# A minibinder for an Orange domain-containing protein

A tyrosine on a loop marks one end of this site, which stretches across a set of strands to a helix. The target is an Orange domain-containing protein from Ligilactobacillus hayakitensis, possibly just one domain of it. All structures and outcomes here are model predictions, with no binding measured.

Target: MEGIRLNDEKYDKMVKRILENLQPYFKLQKINTIYSIQVVDNPYQKKYNFFFVIAKKKQRTRSIPIGILHDYRMEALEELCHQLKQKVDFTLRFENFEAQTWDDGRKIYDI

Starting binder, 64 residues: MPELTDEELEESAAALFLAELGVEPKVTLDPERRTVTVESAKVRIRVWPIPDDNAPLDVEYEEI

The two are predicted to dock like this:
């Protein structure tokens, strides 16, 4: 079995869903607005939560939940985030990963 | 984006708590008010969707 996990179909659909969920809140002509995607590790329920974060000057930061990755493996997260980053210019920020690393030992930095 | 289900709201609130505090959340939903309380021994947050927008979440932080 394990030769095809794949997951290509799953990741493609999840990336599309994340983009569809953030689209109503993204405006191309917004001055003083910073967009990012926040990825949060939930080790208690074994999933990763994705938020679209909108930070405007002198306003409260807003978080929109845009997806959840239930495949709780660092390889799955890395592949999903790689595919997502190919489609967006937003920084992906990683929260609550503490001392975790990618499978090859690299530290998890914002991308 | 469709309105968040009660389960999605709970999951989102727990994640926001984890992002801020990094400790195991204790989650309680008030389905009539669409408000989730997430707490630990010293800290409570309350999370609810902003009216009229369906998905952006508002958060209130309190030390207890």
């Amino acid at each position: 079995m394990e030769g095809i996990r794949l997951n290509d179909e799953k990741y493609d659909k999840m990336v599309k869903r994340i983009l569809e969920n953030l689209q109503p809140y993204f405006k191309l002509q917004k001055i003083n607005t910073i967009y990012s995607i926040q990825v949060v590790d939930n080790p208690y329920q074994k999933k990763y939560n994705f938020f679209f974060v909108i930070a405007k000057k002198k306003q409260r930061t807003r978080s929109i939940p845009i997806g959840i990755l239930h495949d709780y493996r660092m390889e799955a997260l890395e592949e999903l985030c790689h595919q997502l980053k190919q489609k967006v210019d937003f920084t992906l920020r990683f929260e609550n990963f503490e001392a975790q690393t990618w499978d090859d030992g690299r530290k998890i930095y914002d991308i | 984006m469709p309105e968040l289900t009660d389960e999605e709201l709970e999951e989102s609130a727990a994640a926001l708590f984890l992002a801020e505090l990094g400790v195991e959340p204790k989650v309680t939903l008030d389905p009539e008010r669409r408000t989730v309380t997430v707490e630990s021994a010293k800290v409570r947050i309350r999370v609810w969707p902003i009216p009229d927008d369906n998905a952006p979440l508002d958060v209130e932080y309190e030390e207890i």

Each trial makes substitutions in the working design, the best binder so far.

## The helix face and nearby loops

Problem 1. What happens with S12K and L16A?

Solution. Computed binding goes down sharply, with no reliable pose. Both helix residues lay against target Phe51, and Ser12 also met target Pro65. Lysine may crowd this surface, while alanine may leave a gap.

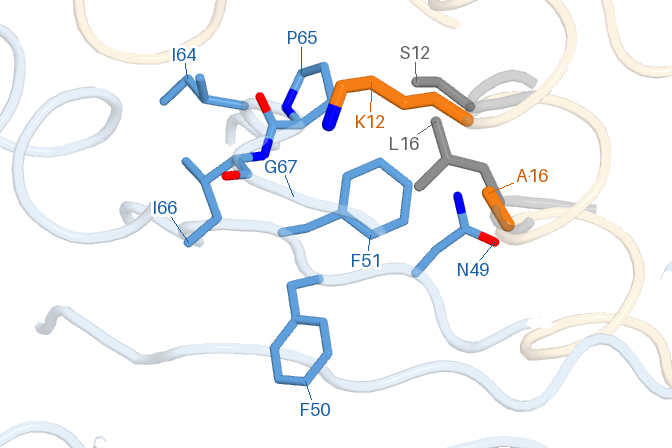
S12K and L16A near target Phe51 and Pro65, overlaid on the earlier pose, with old side chains gray, new ones orange and target residues blue. The close-ups each come from a single predicted structure, whose polar contacts are dashed; the discussion ignores those that don't recur across predictions.

Problem 2. How do L16V and A19I fare?

Solution. They score far below the working design and yield no trustworthy pose. Leu16 covered target Phe51; Ala19 fitted against target Val40 and Glu95. Both replacements are beta-branched, which helices tend to disfavor.

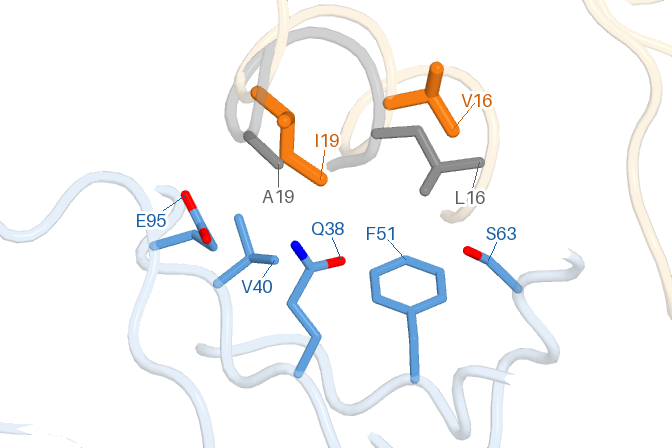
L16V and A19I with target Val40, Phe51 and Glu95.

Problem 3. What about V23L with D53E?

Solution. The variant is predicted to bind worse, and its placement is uncertain. These loop residues only grazed target Tyr44 and Tyr25, respectively, so the contacts explain little.

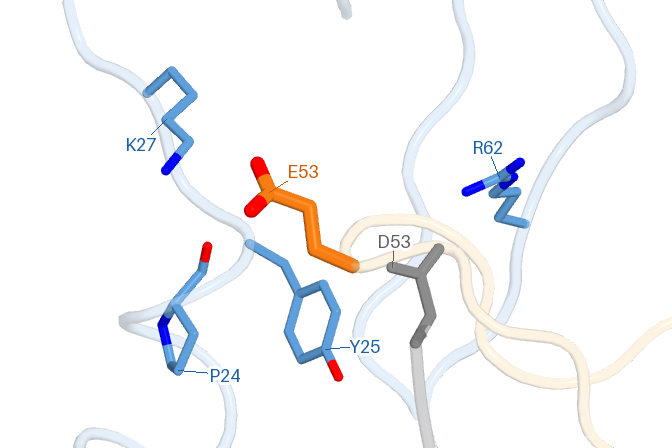
D53E near target Tyr25, overlaid on the earlier pose.

Problem 4. What follows from L18I and D58E?

Solution. Computed binding goes up, and both are kept. Ile18 retains leucine's contacts with target Asn42 and Tyr44 and adds Val40 and Asn96, although binder Ala15 loses Val40. Glu58 preserves the salt bridge to target Arg60. The broader packing probably helps, but neither substitution is tested alone.

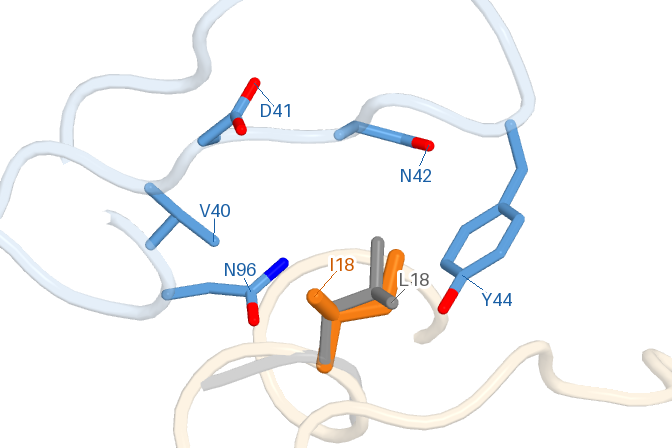
L18I among target Val40, Asn42, Tyr44 and Asn96.

## The paired strand and its surroundings

Problem 5. How does the complex respond to A55G and L57S?

Solution. They are predicted to destabilize it. Leu57 rested on target Pro65 and made a backbone hydrogen bond with target Ser63; serine keeps neither interaction. Position 55 touches only lightly either way. A new salt bridge from binder Glu58 to target Arg62 apparently cannot compensate.

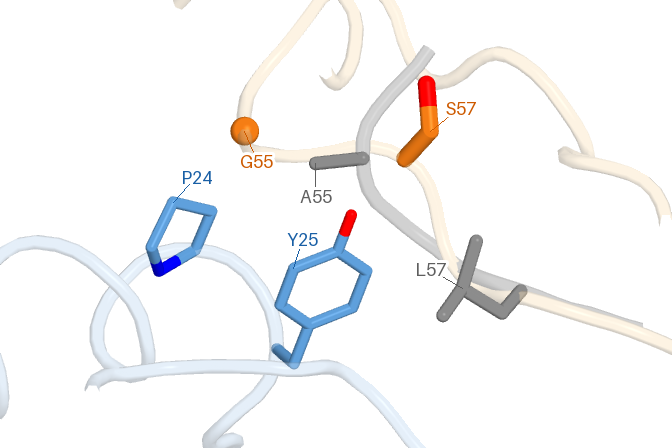
A55G and L57S with target Pro24 and Tyr25, the old binder overlaid on the new pose.

Problem 6. What does L4D do?

Solution. It is predicted to be strongly deleterious, leaving no dependable pose. Leu4, in the binder's first loop, lay against target Pro65, whose nonpolar ring offers a carboxylate no partner.

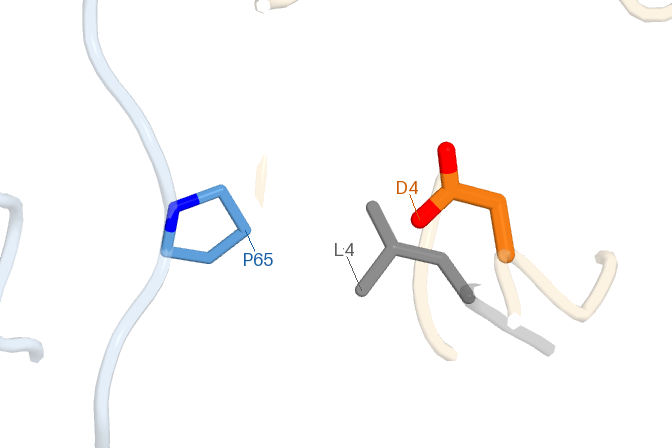
L4D beside target Pro65.

Problem 7. What comes of A19L with E58K?

Solution. Computed binding falls steeply, and the model cannot settle on a pose. Leucine may overfill Ala19's space by target Val40 and Glu95. Lysine replaces Glu58's salt-bridge charge with one that should repel target Arg60.

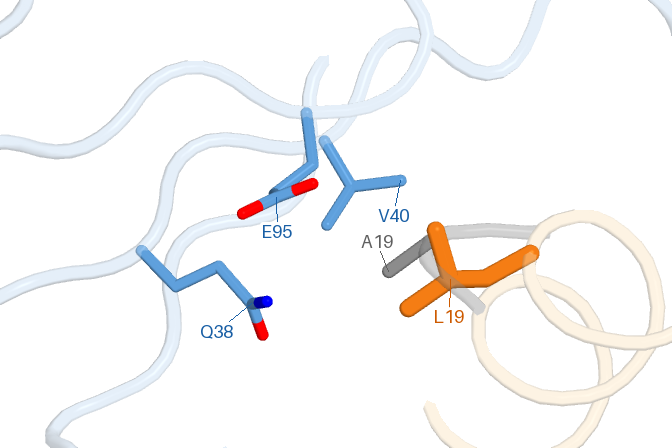
A19L with target Gln38, Val40 and Glu95.

Problem 8. And L4F?

Solution. It scores far below the working design, without a credible pose. Phenylalanine is nonpolar like leucine, so the contact with target Pro65 seems to depend on size and shape as well.

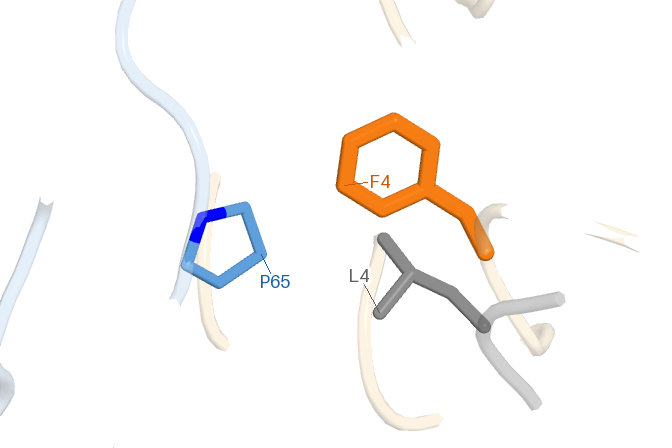
L4F beside target Pro65.

Problem 9. What is the effect of P56V?

Solution. This variant is predicted to bind far better and becomes the working design. Like proline, valine meets target Tyr25, Arg62 and Ile64. Elsewhere, binder Glu11 gains a hydrogen bond to target Asn49, and binder Trp48 and Glu58 settle against target Arg60 and Arg62, respectively. Valine favors extended backbone, so it may seat the adjoining strand better.

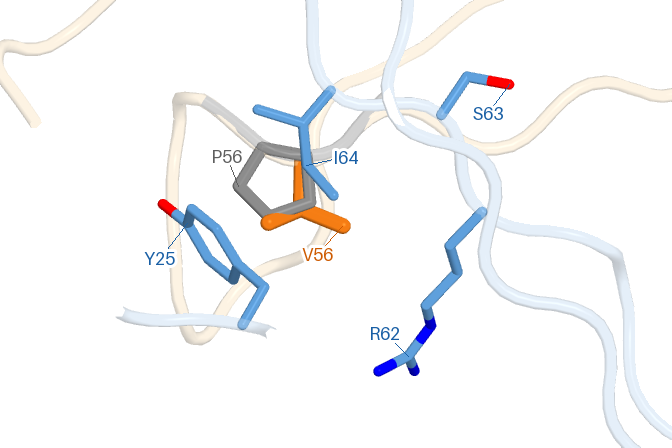
P56V among target Tyr25, Arg62, Ser63 and Ile64.

## The helix end and the arginine patch

Problem 10. How does A19L fare with I50Y?

Solution. The pair is predicted to destabilize the complex greatly, and no convincing pose emerges. Ala19 sat against target Val40 and Glu95, and Ile50 against target Arg62. Either larger replacement could obstruct the fit.

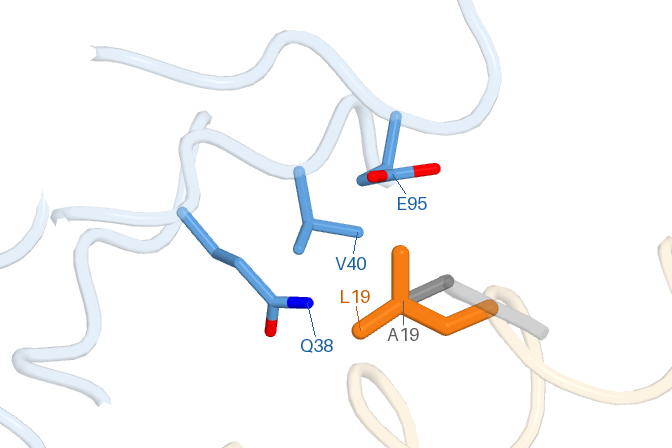
A19L near target Val40 and Glu95.

Problem 11. What about A19D with E60Y?

Solution. Computed binding drops markedly. Asp19 trades alanine's packing for a contact with target Asn96 and brings its charge near target Glu95, probably causing repulsion. Tyr60 loses glutamate's faint touch on target Arg60, and binder Gly22 loses its backbone hydrogen bond to target Tyr44.

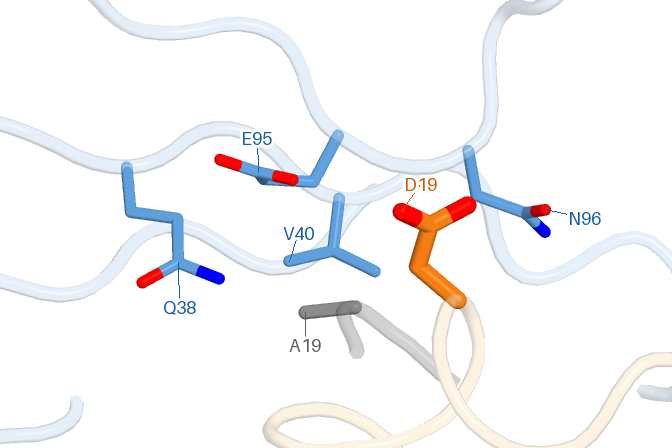
A19D with target Val40, Glu95 and Asn96.

Problem 12. What do L16F and E58G do?

Solution. The variant is predicted to bind much worse. Leu16 lay on target Phe51 and Ser63, while Glu58 touched target Arg60 and formed a salt bridge with Arg62. The binder shifts, and neither replacement holds a lasting contact. Phenylalanine may be too bulky, and glycine has no side chain to pair with arginine.

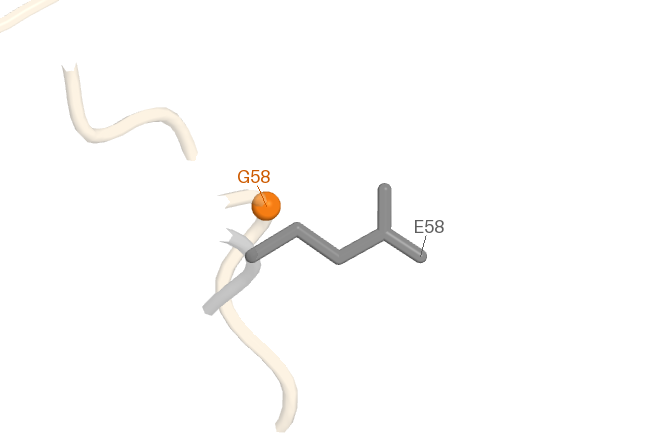
E58G, the old binder overlaid on the new pose, with no target residue close enough to draw.

## Around the tyrosines and the interface rim

Problem 13. What happens with A14R and A41P?

Solution. They score above the working design and are carried forward. Neither alanine had a stable target contact. Arg14, on the helix, now brushes target Asn42 and Gln45, while Pro41 stays clear and binder Glu24 loses a backbone hydrogen bond to target Tyr44. The contacts hardly explain the gain; proline might stiffen its loop.

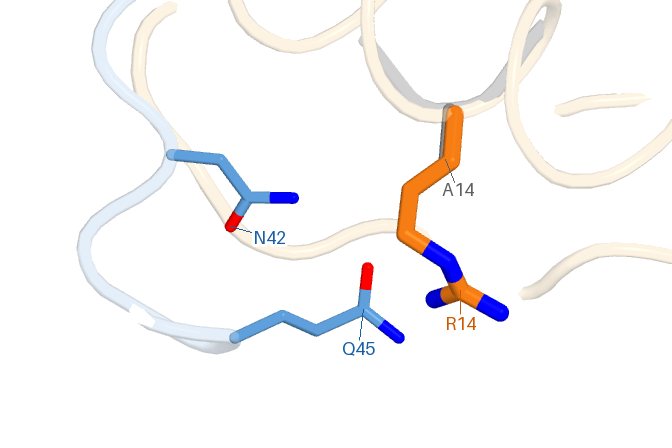
A14R near target Asn42 and Gln45.

Problem 14. How do R14A and E24P fare?

Solution. Together they are predicted to be highly deleterious. Ala14 gives up the light contact with target Asn42 and Gln45, and binder Met1 leaves target Pro65. Pro24 still meets target Tyr44 but may constrain the loop. The two effects cannot be separated.

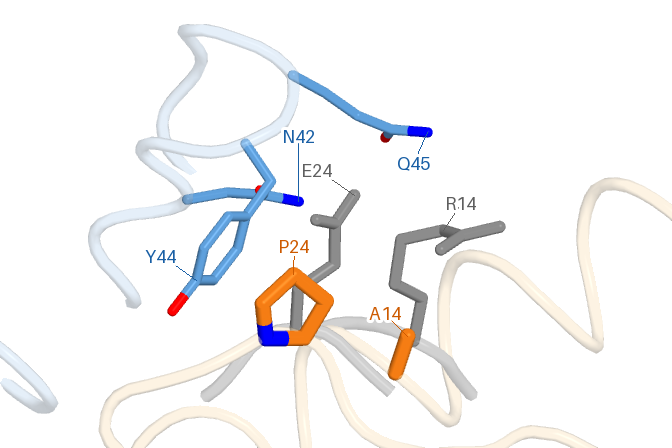
R14A and E24P with target Asn42, Tyr44 and Gln45.

Problem 15. What does E60V do?

Solution. Computed binding goes down. Valine sits closer against target Arg60, and binder Glu24 regains its hydrogen bond, but binder Met1 and Glu58 lose packing on target Pro65 and Arg62, respectively. A negative charge near the arginines may matter more than added contact.

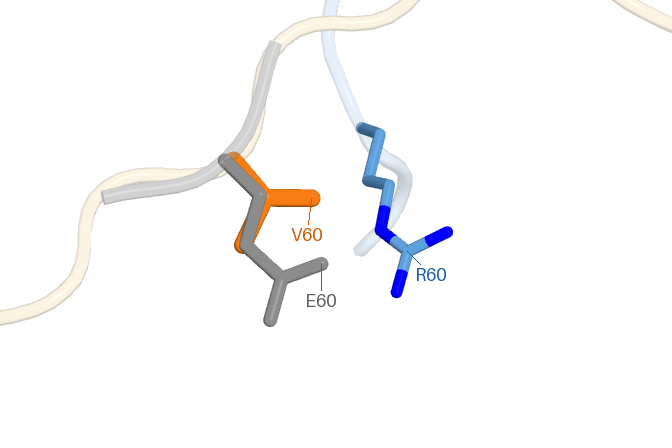
E60V beside target Arg60.

Problem 16. What follows from A19M and E24F?

Solution. The variant scores far below the working design. Met19 keeps target Glu95 but leaves Val40 for Asn96 and Glu98, suggesting it outgrows alanine's space. Phe24 loses glutamate's hold on target Tyr44.

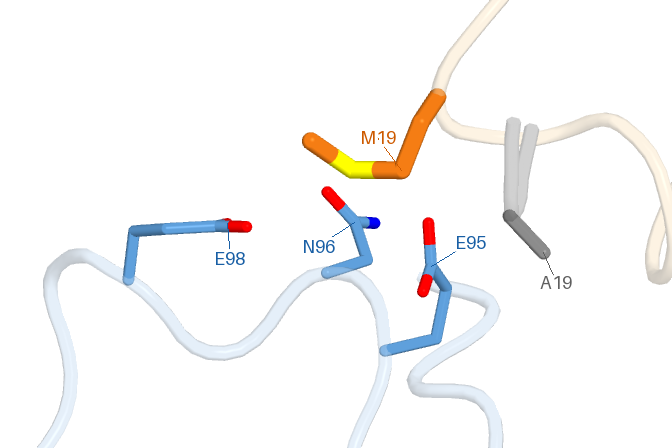
A19M with target Glu95, Asn96 and Glu98, the old binder overlaid on the new pose.

Problem 17. And I18L with D53E?

Solution. Predicted binding is worse. Leu18 drops target Val40 and Asn96, and the longer Glu53 loses aspartate's hydrogen bond and packing with target Tyr25. Binder Gly22 also loses its bond to target Tyr44. Both positions seem sensitive to exact shape.

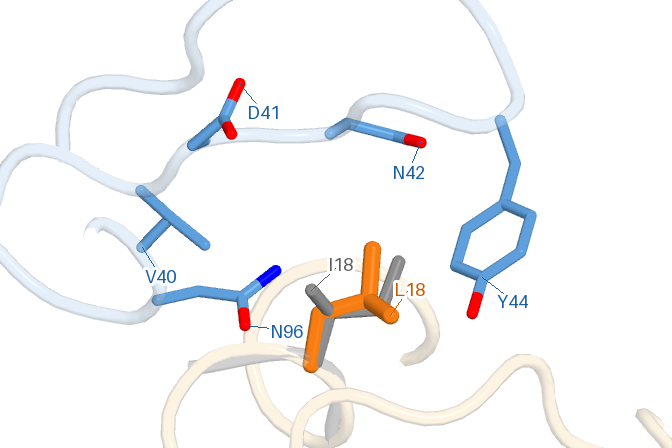
I18L among target Val40, Asn42, Tyr44 and Asn96.

Problem 18. What comes of E11F and G22L?

Solution. They are predicted to destabilize the complex severely, with no reliable pose. Phenylalanine cannot reproduce Glu11's salt bridge to target Lys47 or hydrogen bond to target Asn49. Leucine may distort the loop where Gly22's backbone bonded to target Tyr44.

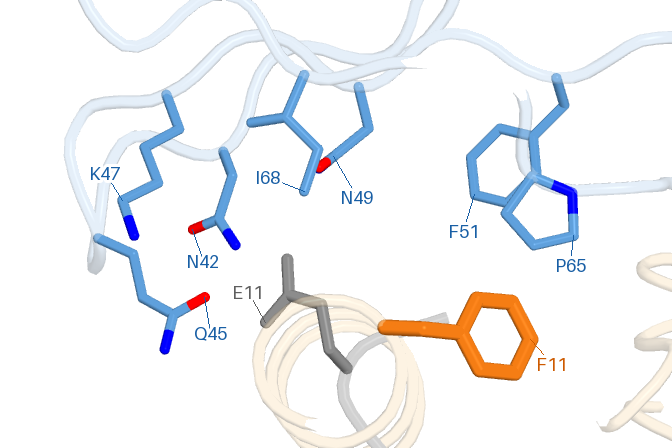
E11F near target Lys47, Asn49 and Ile68.

## The whole interface

The best design, from trial 13, carries A14R, L18I, A41P, P56V and D58E. It is predicted to bind far better than the start, with a confidently modelled interface.

Final binder: MPELTDEELEESARALFIAELGVEPKVTLDPERRTVTVESPKVRIRVWPIPDDNAVLEVEYEEI

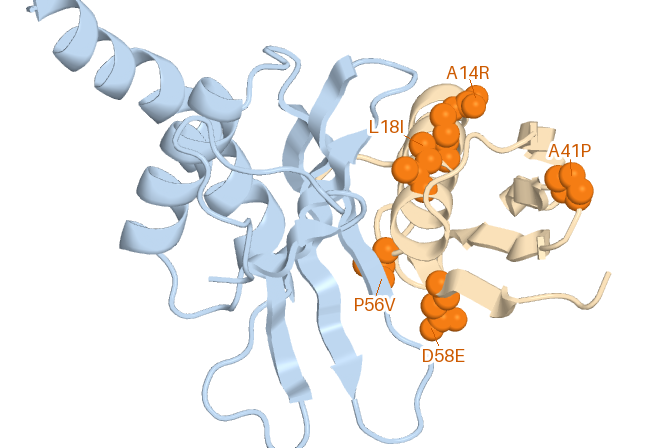
The final complex, target pale blue and binder pale orange, with side chains changed from the start as orange spheres.

Along the binder's helix, the predictions favor small Ser12 and Ala15 with Leu16 over target Phe51, Ile18 reaching target Val40 and Tyr44, and Ala19 beside target Glu95. Acidic Glu11 suits target Lys47 and Asn49.

On the other side, they favor binder Val56 and Asp53 at target Tyr25, Leu57 pairing with target Ser63, Leu4 on target Pro65, and acidic residues at 58 and 60 near the target's arginines. Val56 is the only gain shown in isolation.

They disfavor aspartate or phenylalanine at binder position 4 and valine at 60. With less certainty, since these substitutions came in pairs, they also argue against anything larger than alanine at 19, resizing Leu16, replacing Gly22 or Glu24 by target Tyr44, and removing the negative charge at 11 or 58.